Notebook on a nanobody against a DUF504 domain-containing protein

The starting design is a nanobody of 113 residues, set against a DUF504 domain-containing protein from the DPANN group. Every structure and every effect on binding given here comes from a prediction model, not from a laboratory measurement. Numbering is sequential along each chain as shown.

Target sequence: MISIKDLLSRIRWDKNLNSEDYALYYFDRISKTLKKIRCSDIERVEGNFIIIKQQGKEISIPLHRIRRVEEEGVIVWQR

Starting design: QVQLQESGGGLVQPGGSLRLSCAASGTTFENNVVGWYRQAPGKERELVASIFSDGVLSYAESVEGRFTISRDNVKNTLYLQMNSLKPEDTAMYYCRDYVYKSWGQGTQVTVSS

This is the structural model for those sequences.
Amino acid sequence: MISIKDLLSRIRWDKNLNSEDYALYYFDRISKTLKKIRCSDIERVEGNFIIIKQQGKEISIPLHRIRRVEEEGVIVWQR
Amino acid sequence: QVQLQESGGGLVQPGGSLRLSCAASGTTFENNVVGWYRQAPGKERELVASIFSDGVLSYAESVEGRFTISRDNVKNTLYLQMNSLKPEDTAMYYCRDYVYKSWGQGTQVTVSS
């Protein structure tokens, strides 16, 4: 199974793929639920974190918390 | 217009094997991201296996070690070799070309004794 880091790199840079079509789900320990982010909202990847911007604030999410990736609602990666 | 046609489905006993094929027209599978998906009754469609633009393969954990995705660029055909089939593999199987976001019509795989 492809690593999440490699998958996100392909989603962001492969000409065949459009980041607007992808969502990722990470586990939020507070709510004990999966939270959804659109891959097009990723500003950058730094080391083992993705950086997103919400309401003018940067939020970092560790890659190891990502549990699932969907393409137009279809699961394409999960652990 | 891109057209994808799946074939090779059928009824098979648990532990059996099937080979699915997907013939394409209007696109060239070579260098495209392509994949196999499945949808069981009452469940969401899910990715089974994919080939990325650089030839790297990826499999869902539920099928890794049992299924093999491959591509024949001369025939412009995508394959899924399915071994050690289980009742849980029962589904309609679809191929997809990610460049054109195209789906085939599907081929039914039924694993039942």
């Amino acid at each position: 199974m492809i690593s999440i880091k490699d998958l996100l790199s392909r989603i962001r840079w492969d000409k065949n793929l459009n980041s607007e079509d992808y969502a990722l789900y990470y586990f939020d320990r507070i709510s004990k639920t999966l939270k959804k982010i659109r891959c097009s909202d990723i500003e950058r990847v730094e080391g083992n974190f993705i950086i997103i911007k919400q309401q003018g604030k940067e939020i970092s999410i560790p890659l190891h918390r990502i549990r699932r990736v969907e393409e137009e609602g279809v699961i394409v990666w999960q652990r | 217009q891109v057209q994808l046609q799946e074939s090779g489905g059928g009824l098979v006993q648990p532990g059996g094997s099937l080979r699915l094929s997907c013939a394409a027209s209007g696109t060239t599978f070579e260098n495209n991201v392509v994949g196999w998906y499945r949808q069981a009754p009452g469940k969401e469609r899910e990715l089974v296996a994919s080939i990325f633009s650089d030839g790297v393969l990826s499999y869902a954990e539920s099928v890794e070690g049992r299924f093999t995705i491959s591509r024949d660029n001369v025939k412009n055909t995508l394959y899924l070799q399915m071994n050690s089939l289980k009742p849980e593999d029962t589904a309609m199987y679809y191929c997809r070309d990610y460049v054109y976001k195209s789906w085939g019509q599907g081929t039914q795989v039924t694993v039942s004794s």

The binder is modelled on a mixed patch of the target: apolar I2, L7, L17, V74 and V76, basic R10, acidic D14, D21, E71 and E72, and polar N16. In CDR2, binder F52 rests on target I2, L7 and R10, S53 hydrogen-bonds to D14 and N16, D54 forms a salt bridge with R10, and S58 lies against I2. In CDR1, V33 contacts L17 and its backbone hydrogen-bonds to N16. In CDR3, R96 pairs with E71 and E72, K101 with D21 and E72, while Y98 covers L17 and V99 meets N16. Framework residues Y37, R45 and L47 line the V74 to V76 strand, and E64 hydrogen-bonds to the backbone of M1. This design is the first parent.

The first mutant carries D54E and Y59T. In the parent, D54 holds target R10 through a salt bridge and Y59 only grazes M1. As for D54E with Y59T, the binder is predicted to end up binding about as well as before, and the parent stays. The binder shifts on the target, and neither new side chain keeps a steady contact. S53 loses its bond to D14, while Y37 and S50 gain hydrogen bonds to the backbone of I75 and V76. These exchanges may roughly cancel.

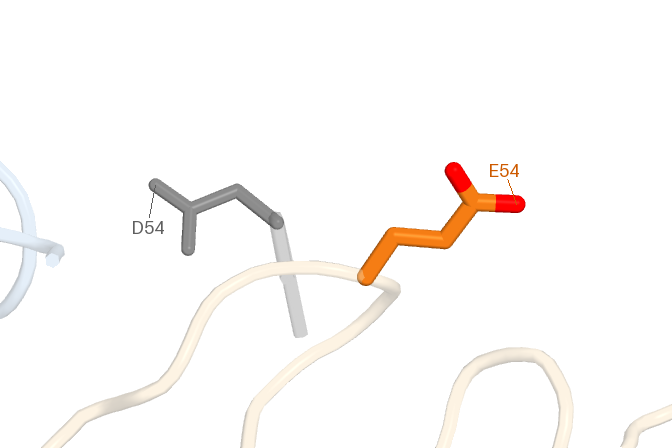
Close-up of D54E with the old binder laid onto the new pose, old side chain gray and new one orange; target residues would be blue, but none is close enough to be drawn. In every panel, a dashed line is a polar contact in that particular model; the text follows the consensus of the predictions, so the two can differ.

The next mutant pairs D54T with Y98D. D54 bridges target R10, and Y98 lies over L17. It is D54T with Y98D that is being evaluated, and the resulting binder is computed to be a looser binder of the target than the parent, which is kept. The model finds no dependable placement, so new contacts cannot be read. Threonine has no charge to offer R10, and aspartate is a poor partner for apolar L17; either could contribute.

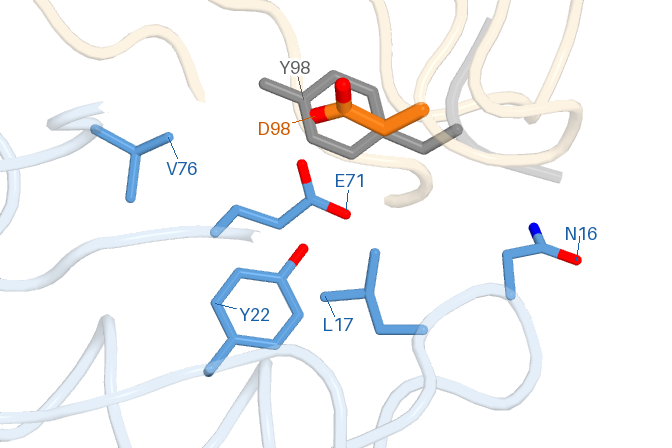
Close-up of Y98D with target residues N16, L17, Y22, E71 and V76.

N32Q and F52P come together next. N32 makes slight contact with target N16, whereas F52 spreads over I2, L7 and R10. The pair is likely, relative to the parent, detrimental to binding the target, so the parent is unchanged. The predicted placement is too uncertain to interpret. Proline lacks the aromatic ring of F52, which probably leaves less cover over I2 and L7, though N32Q is not tested separately.

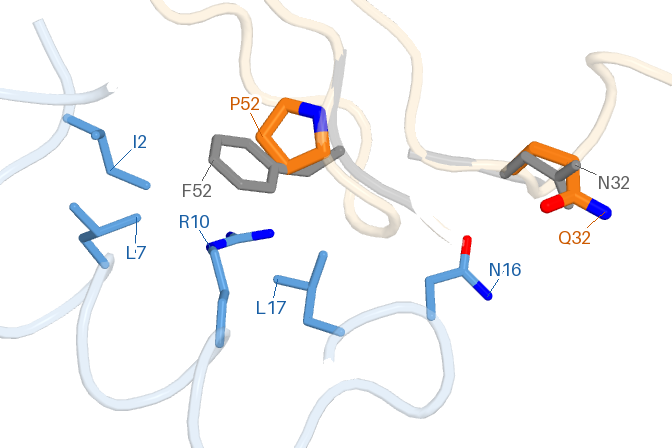
Close-up of F52P and N32Q, laid onto the earlier design's pose, with target residues I2, L7, R10, N16 and L17.

S53E is a single mutation. S53 hydrogen-bonds to target D14 and N16. Relative to the parent, S53E is predicted to make the interaction with the target weaker, and it is not carried forward. No trustworthy arrangement emerges for E53. A negative side chain near acidic D14 is a possible liability in this parent.

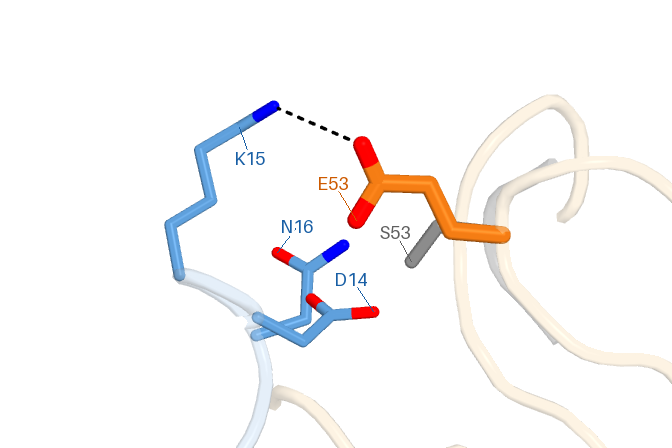
Close-up of S53E with target residues D14, K15 and N16.

The following mutant combines V33L, Y59I and V99G. V33 touches target L17 and hydrogen-bonds to N16 through its backbone, Y59 brushes M1, and V99 sits against N16. Modeling suggests that, upon these three mutations, the binder loses affinity for the target; the parent remains. Its position on the target is unresolved. Glycine removes the side chain that V99 places on N16, a likely cost, but the three effects cannot be separated.

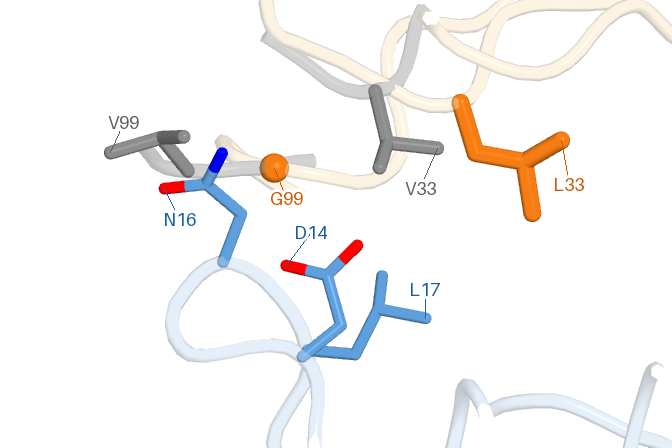
Close-up of V33L and V99G with target residues D14, N16 and L17.

S53K and V56T are tried together. S53 bonds to target D14 and N16, and V56 lies on R10. As for S53K with V56T, the binder is predicted to end up binding worse, and the parent stands. With no reliable pose, there is no sign that K53 reaches D14, despite the opposite charges. The contacts do not say which mutation does the harm.

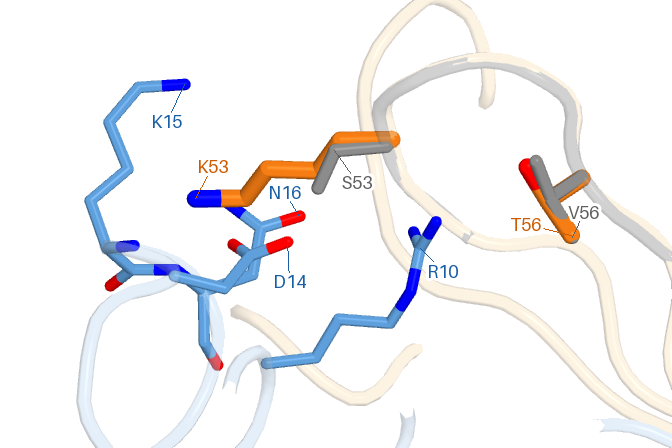
Close-up of S53K and V56T, laid onto the earlier design's pose, with target residues R10, D14, K15 and N16.

Another triple mutant has S53A, D54E and Y59H. It alters the S53 bonds to target D14 and N16, the D54 bridge to R10 and the light touch of Y59 on M1. It is this triple that is being evaluated, and the resulting binder is modelled as a looser binder of the target than the parent, which is retained. The binding mode is not predicted with confidence. Alanine cannot hydrogen-bond through its side chain, so losing the S53 bonds may matter, alone or with the other changes.

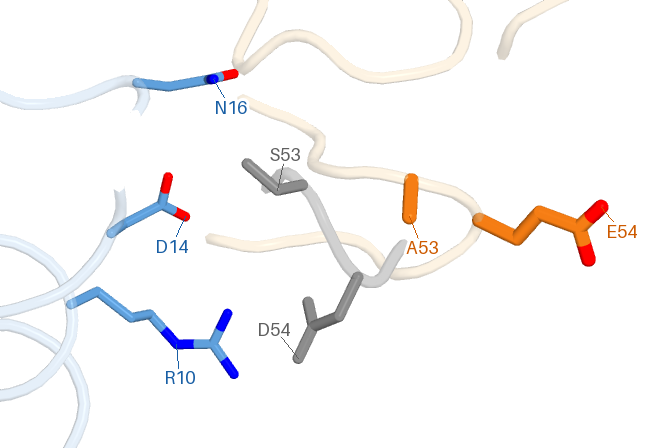
Close-up of S53A and D54E, laid onto the earlier design's pose, with target residues R10, D14 and N16.

D54S and Y59F revisit two positions. D54 still bridges target R10 in the parent, and Y59 still has only a marginal contact with M1. This pair is likely, relative to the parent, detrimental to binding the target, and it is set aside. The model cannot place the mutant firmly. Serine is neutral and cannot replace the salt bridge to R10, a reasonable but unisolated explanation.

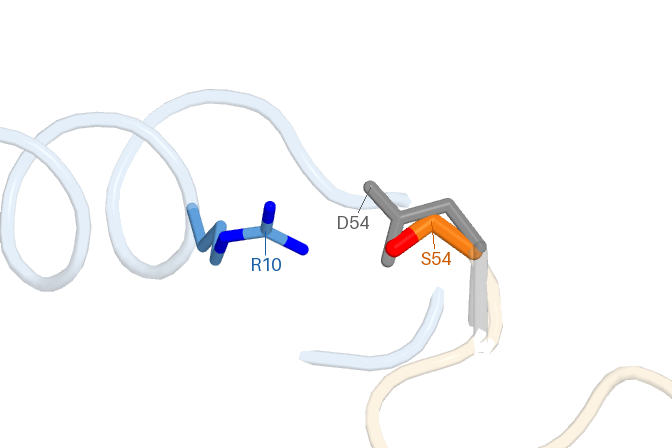
Close-up of D54S, laid onto the earlier design's pose, with target residue R10.

S58L stands alone. S58 rests on target I2. Relative to the parent, S58L is predicted to make the interaction with the target weaker, so the parent does not change. Again no clear pose is available. Leucine is apolar, as I2 is, but it is also bulkier than serine and may not fit here.

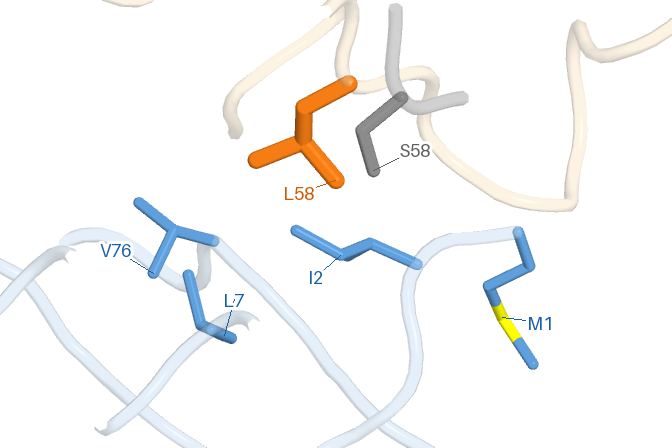
Close-up of S58L with target residues M1, I2, L7 and V76.

L57I and S58N are introduced together. L57 has no steady contact, and S58 lies against target I2. Modeling suggests that, upon this pair, the binder gains affinity for the target, and the mutant becomes the new parent. The N58 side chain hydrogen-bonds to the backbone of I2 and V76 while still resting on I2; I57 just reaches I2. F52 also gains contact with L17, and the S53 and Y59 backbones bond to D14 and M1. The polar amide of N58 probably helps, although L57I is not excluded.

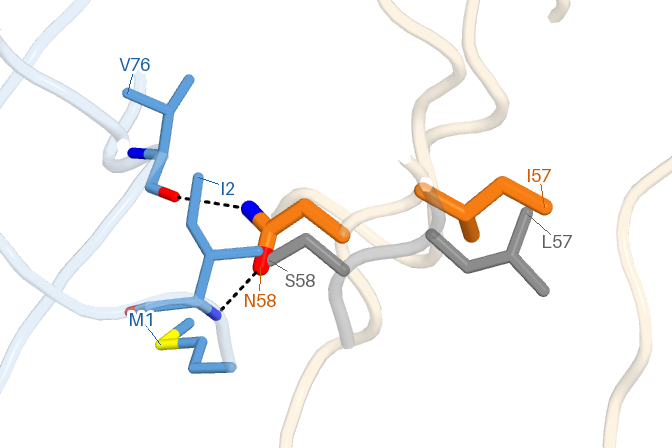
Close-up of S58N and L57I with target residues M1, I2 and V76.

On this new parent, N32Y and D54E are tested. N32 grazes target N16, and D54 bridges R10. As for N32Y with D54E, the binder is predicted to end up binding worse, and the parent is kept. E54 preserves the salt bridge, as its matching charge allows, but Y32 has no steady contact. The backbone bonds from S53 to D14 and from Y59 to M1 disappear, which may account for the loss.

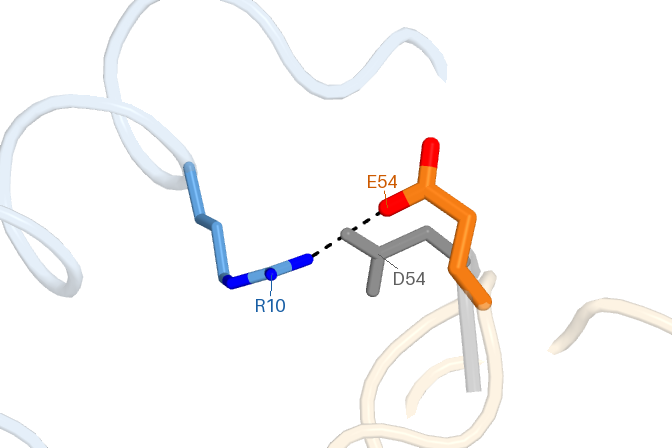
Close-up of D54E with target residue R10.

N58R and R96H follow. N58 bonds to the backbone of target I2 and V76, and R96 pairs with E71 and E72. It is N58R with R96H that is being evaluated, and the resulting binder is predicted to be a looser binder of the target than the parent, which holds its place. R58 keeps only its packing against I2, and H96 merely skims E71. Lost hydrogen bonds and a lost charge pair are both plausible causes.

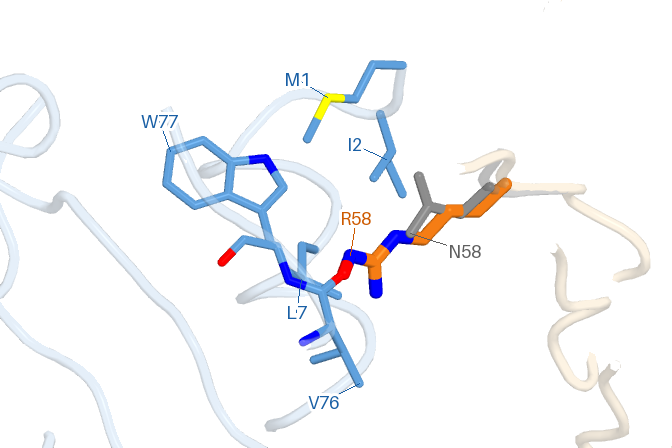
Close-up of N58R with target residues M1, I2, L7, V76 and W77.

The next mutant joins N32R, V33S and S53E. N32 lightly touches target N16, V33 lies on L17, and S53 bonds to D14 and N16. The trio is likely, relative to the parent, beneficial for binding the target, and it becomes the new parent. S33 now hydrogen-bonds to D14 and N16, while R32 still only brushes N16. E53 sits uncomfortably near like-charged D14 but hydrogen-bonds to the backbone of K15. Small, polar S33 seems well matched to D14 and N16, though the credit cannot be divided among the three.

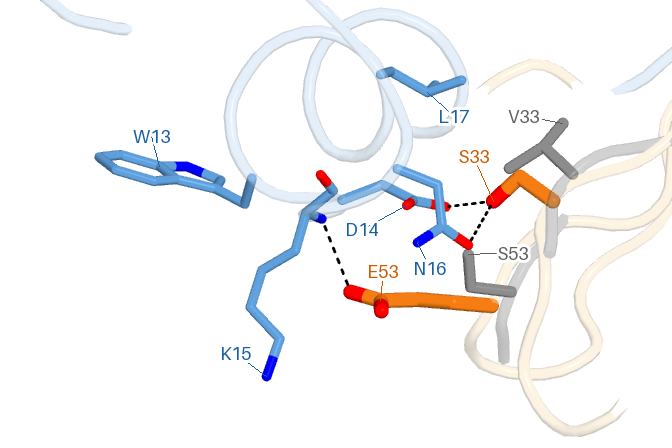
Close-up of S53E and V33S with target residues W13, D14, K15, N16 and L17.

N58I, Y59I and K101N are combined. N58 bonds to the backbone of target I2 and V76, Y59 barely meets M1, and K101 pairs with D21 and E72. Relative to the parent, this triple is predicted to make the interaction with the target much weaker, and it is dropped. No secure placement remains. Isoleucine cannot replace the side-chain hydrogen bonds of N58, and neutral asparagine cannot replace the charge of K101; both losses may count.

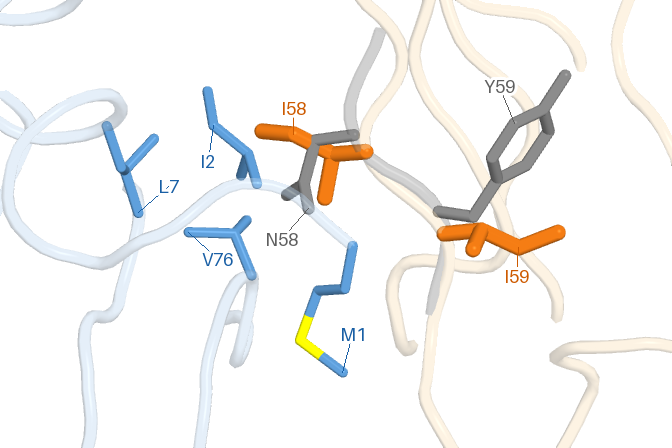
Close-up of N58I and Y59I with target residues M1, I2, L7 and V76.

I57Y is a single mutation at a residue that only skirts target I2. Modeling suggests that, upon I57Y, the binder loses affinity for the target, and the parent is unaltered. Y57 has the same faint contact with I2, so the contacts do not explain the loss.

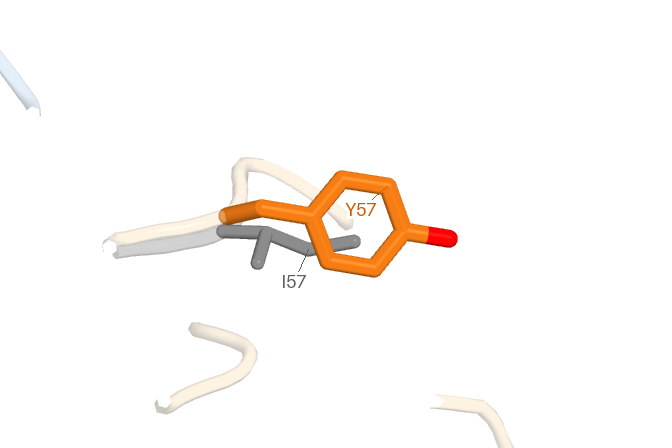
Close-up of I57Y, with no target residue close enough to be drawn.

F52Y, Y59F and Y98A are tried as a set. F52 now covers target R10 and L17, Y59 grazes M1, and Y98 lies on L17 and E71. As for this set, the binder is predicted to end up binding far worse, and the parent stays. Y52 and F59 keep the contacts of their predecessors, but A98 only brushes N16 and L17. The missing aromatic ring at 98 is the likeliest cause, though not an isolated one.

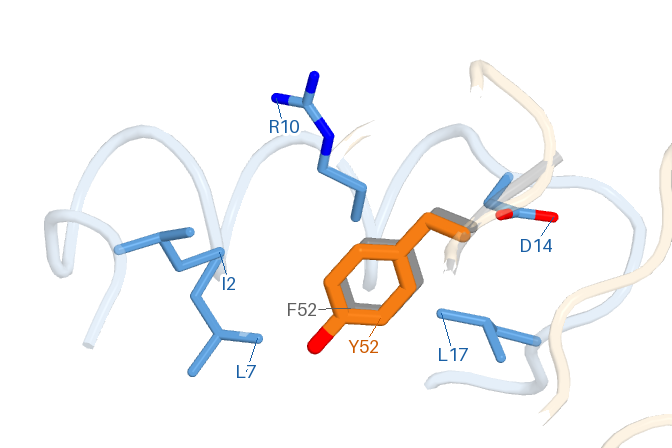
Close-up of F52Y with target residues I2, L7, R10, D14 and L17.

V99L is tested alone. V99 rests against target N16. It is V99L that is being evaluated, and the resulting binder is modelled as a tighter binder of the target than the parent, so it becomes the new parent. L99 keeps the packing on N16 and adds a backbone-to-backbone hydrogen bond with it. The larger side chain may help to settle the loop there.

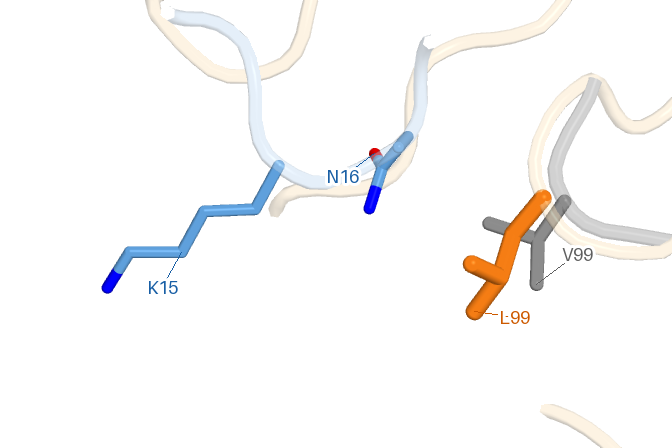
Close-up of V99L with target residues K15 and N16.

V34M and Y100T come next, both at positions without steady target contact. The pair is likely, relative to the parent, beneficial for binding the target, and it is carried forward as the parent. M34 and T100 still have no steady contact. K101 gains packing against target D21, but this hardly explains the improvement, and neither mutation can be credited alone.

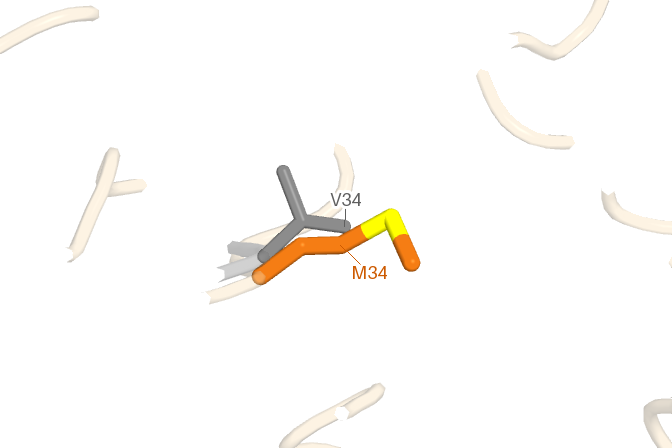
Close-up of V34M, with no target residue close enough to be drawn.

S33R is a single mutation. S33 hydrogen-bonds to target D14 and N16 through its side chain, and to N16 through its backbone as well. Relative to the parent, S33R is predicted to make the interaction with the target much weaker, and the parent remains. R33 turns to other partners, a hydrogen bond to Y22 and a salt bridge with E71, while Y37 loses its bond to E71 and F52 its contact with L17. The large, charged side chain probably disrupts more than its new bridge repays.

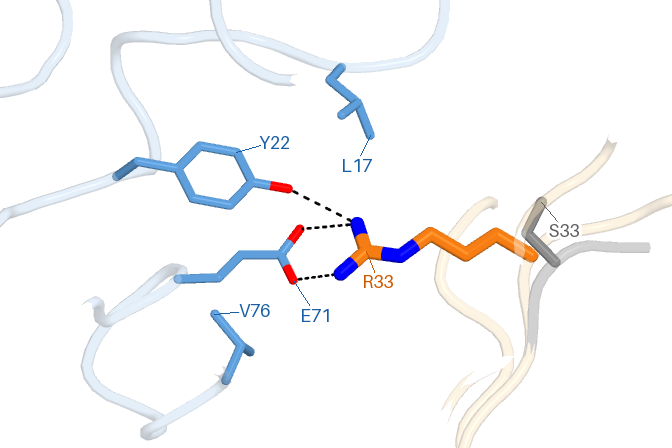
Close-up of S33R, with the old binder laid onto the new pose, and target residues L17, Y22, E71 and V76.

The best design is therefore the parent that carries V34M and Y100T on top of N32R, V33S, S53E, L57I, S58N and V99L. It is predicted to bind far better than the starting design, with a confidently modelled interface.

Best design: QVQLQESGGGLVQPGGSLRLSCAASGTTFENRSMGWYRQAPGKERELVASIFEDGVINYAESVEGRFTISRDNVKNTLYLQMNSLKPEDTAMYYCRDYLTKSWGQGTQVTVSS

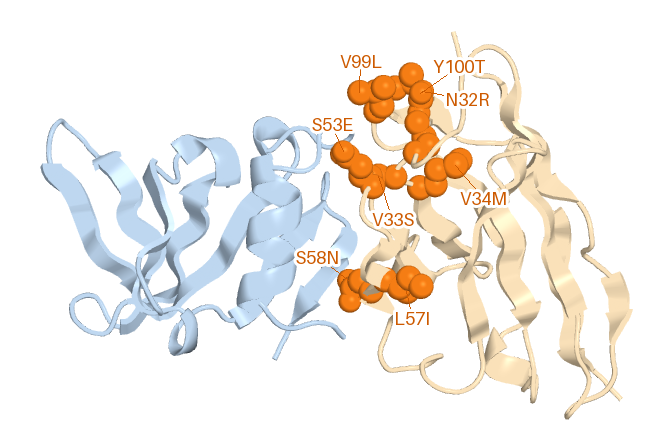
The whole final complex, target pale blue and binder pale orange, with the side chains that differ from the start as orange spheres.

What this target appears to want is a binder that matches its polar and charged spots while covering its small apolar patches. The predictions favor a small polar residue at 33, where serine meets target D14 and N16; arginine there costs much. At 58 they favor asparagine, which bonds to the backbone of I2 and V76. Leucine is worse there on its own, and isoleucine and arginine appear only in losing combinations. An acid at 54 suits R10: aspartate is the safest choice, glutamate can keep the bridge but never brings a gain, and neutral replacements appear only in weaker mutants. Basic residues at 96 and 101 suit the acidic E71, E72 and D21, though their replacements are never tested alone. Aromatic side chains at 52 and 98 cover L17 and its neighbors, and proline at 52 or aspartate or alanine at 98 is best avoided, with the same caution. Leucine at 99 is favored on its own evidence. Position 53 depends on its surroundings: glutamate weakens the starting design but belongs to a stronger one alongside S33 and R32. At 57, isoleucine is preferred to tyrosine, for reasons the contacts leave open.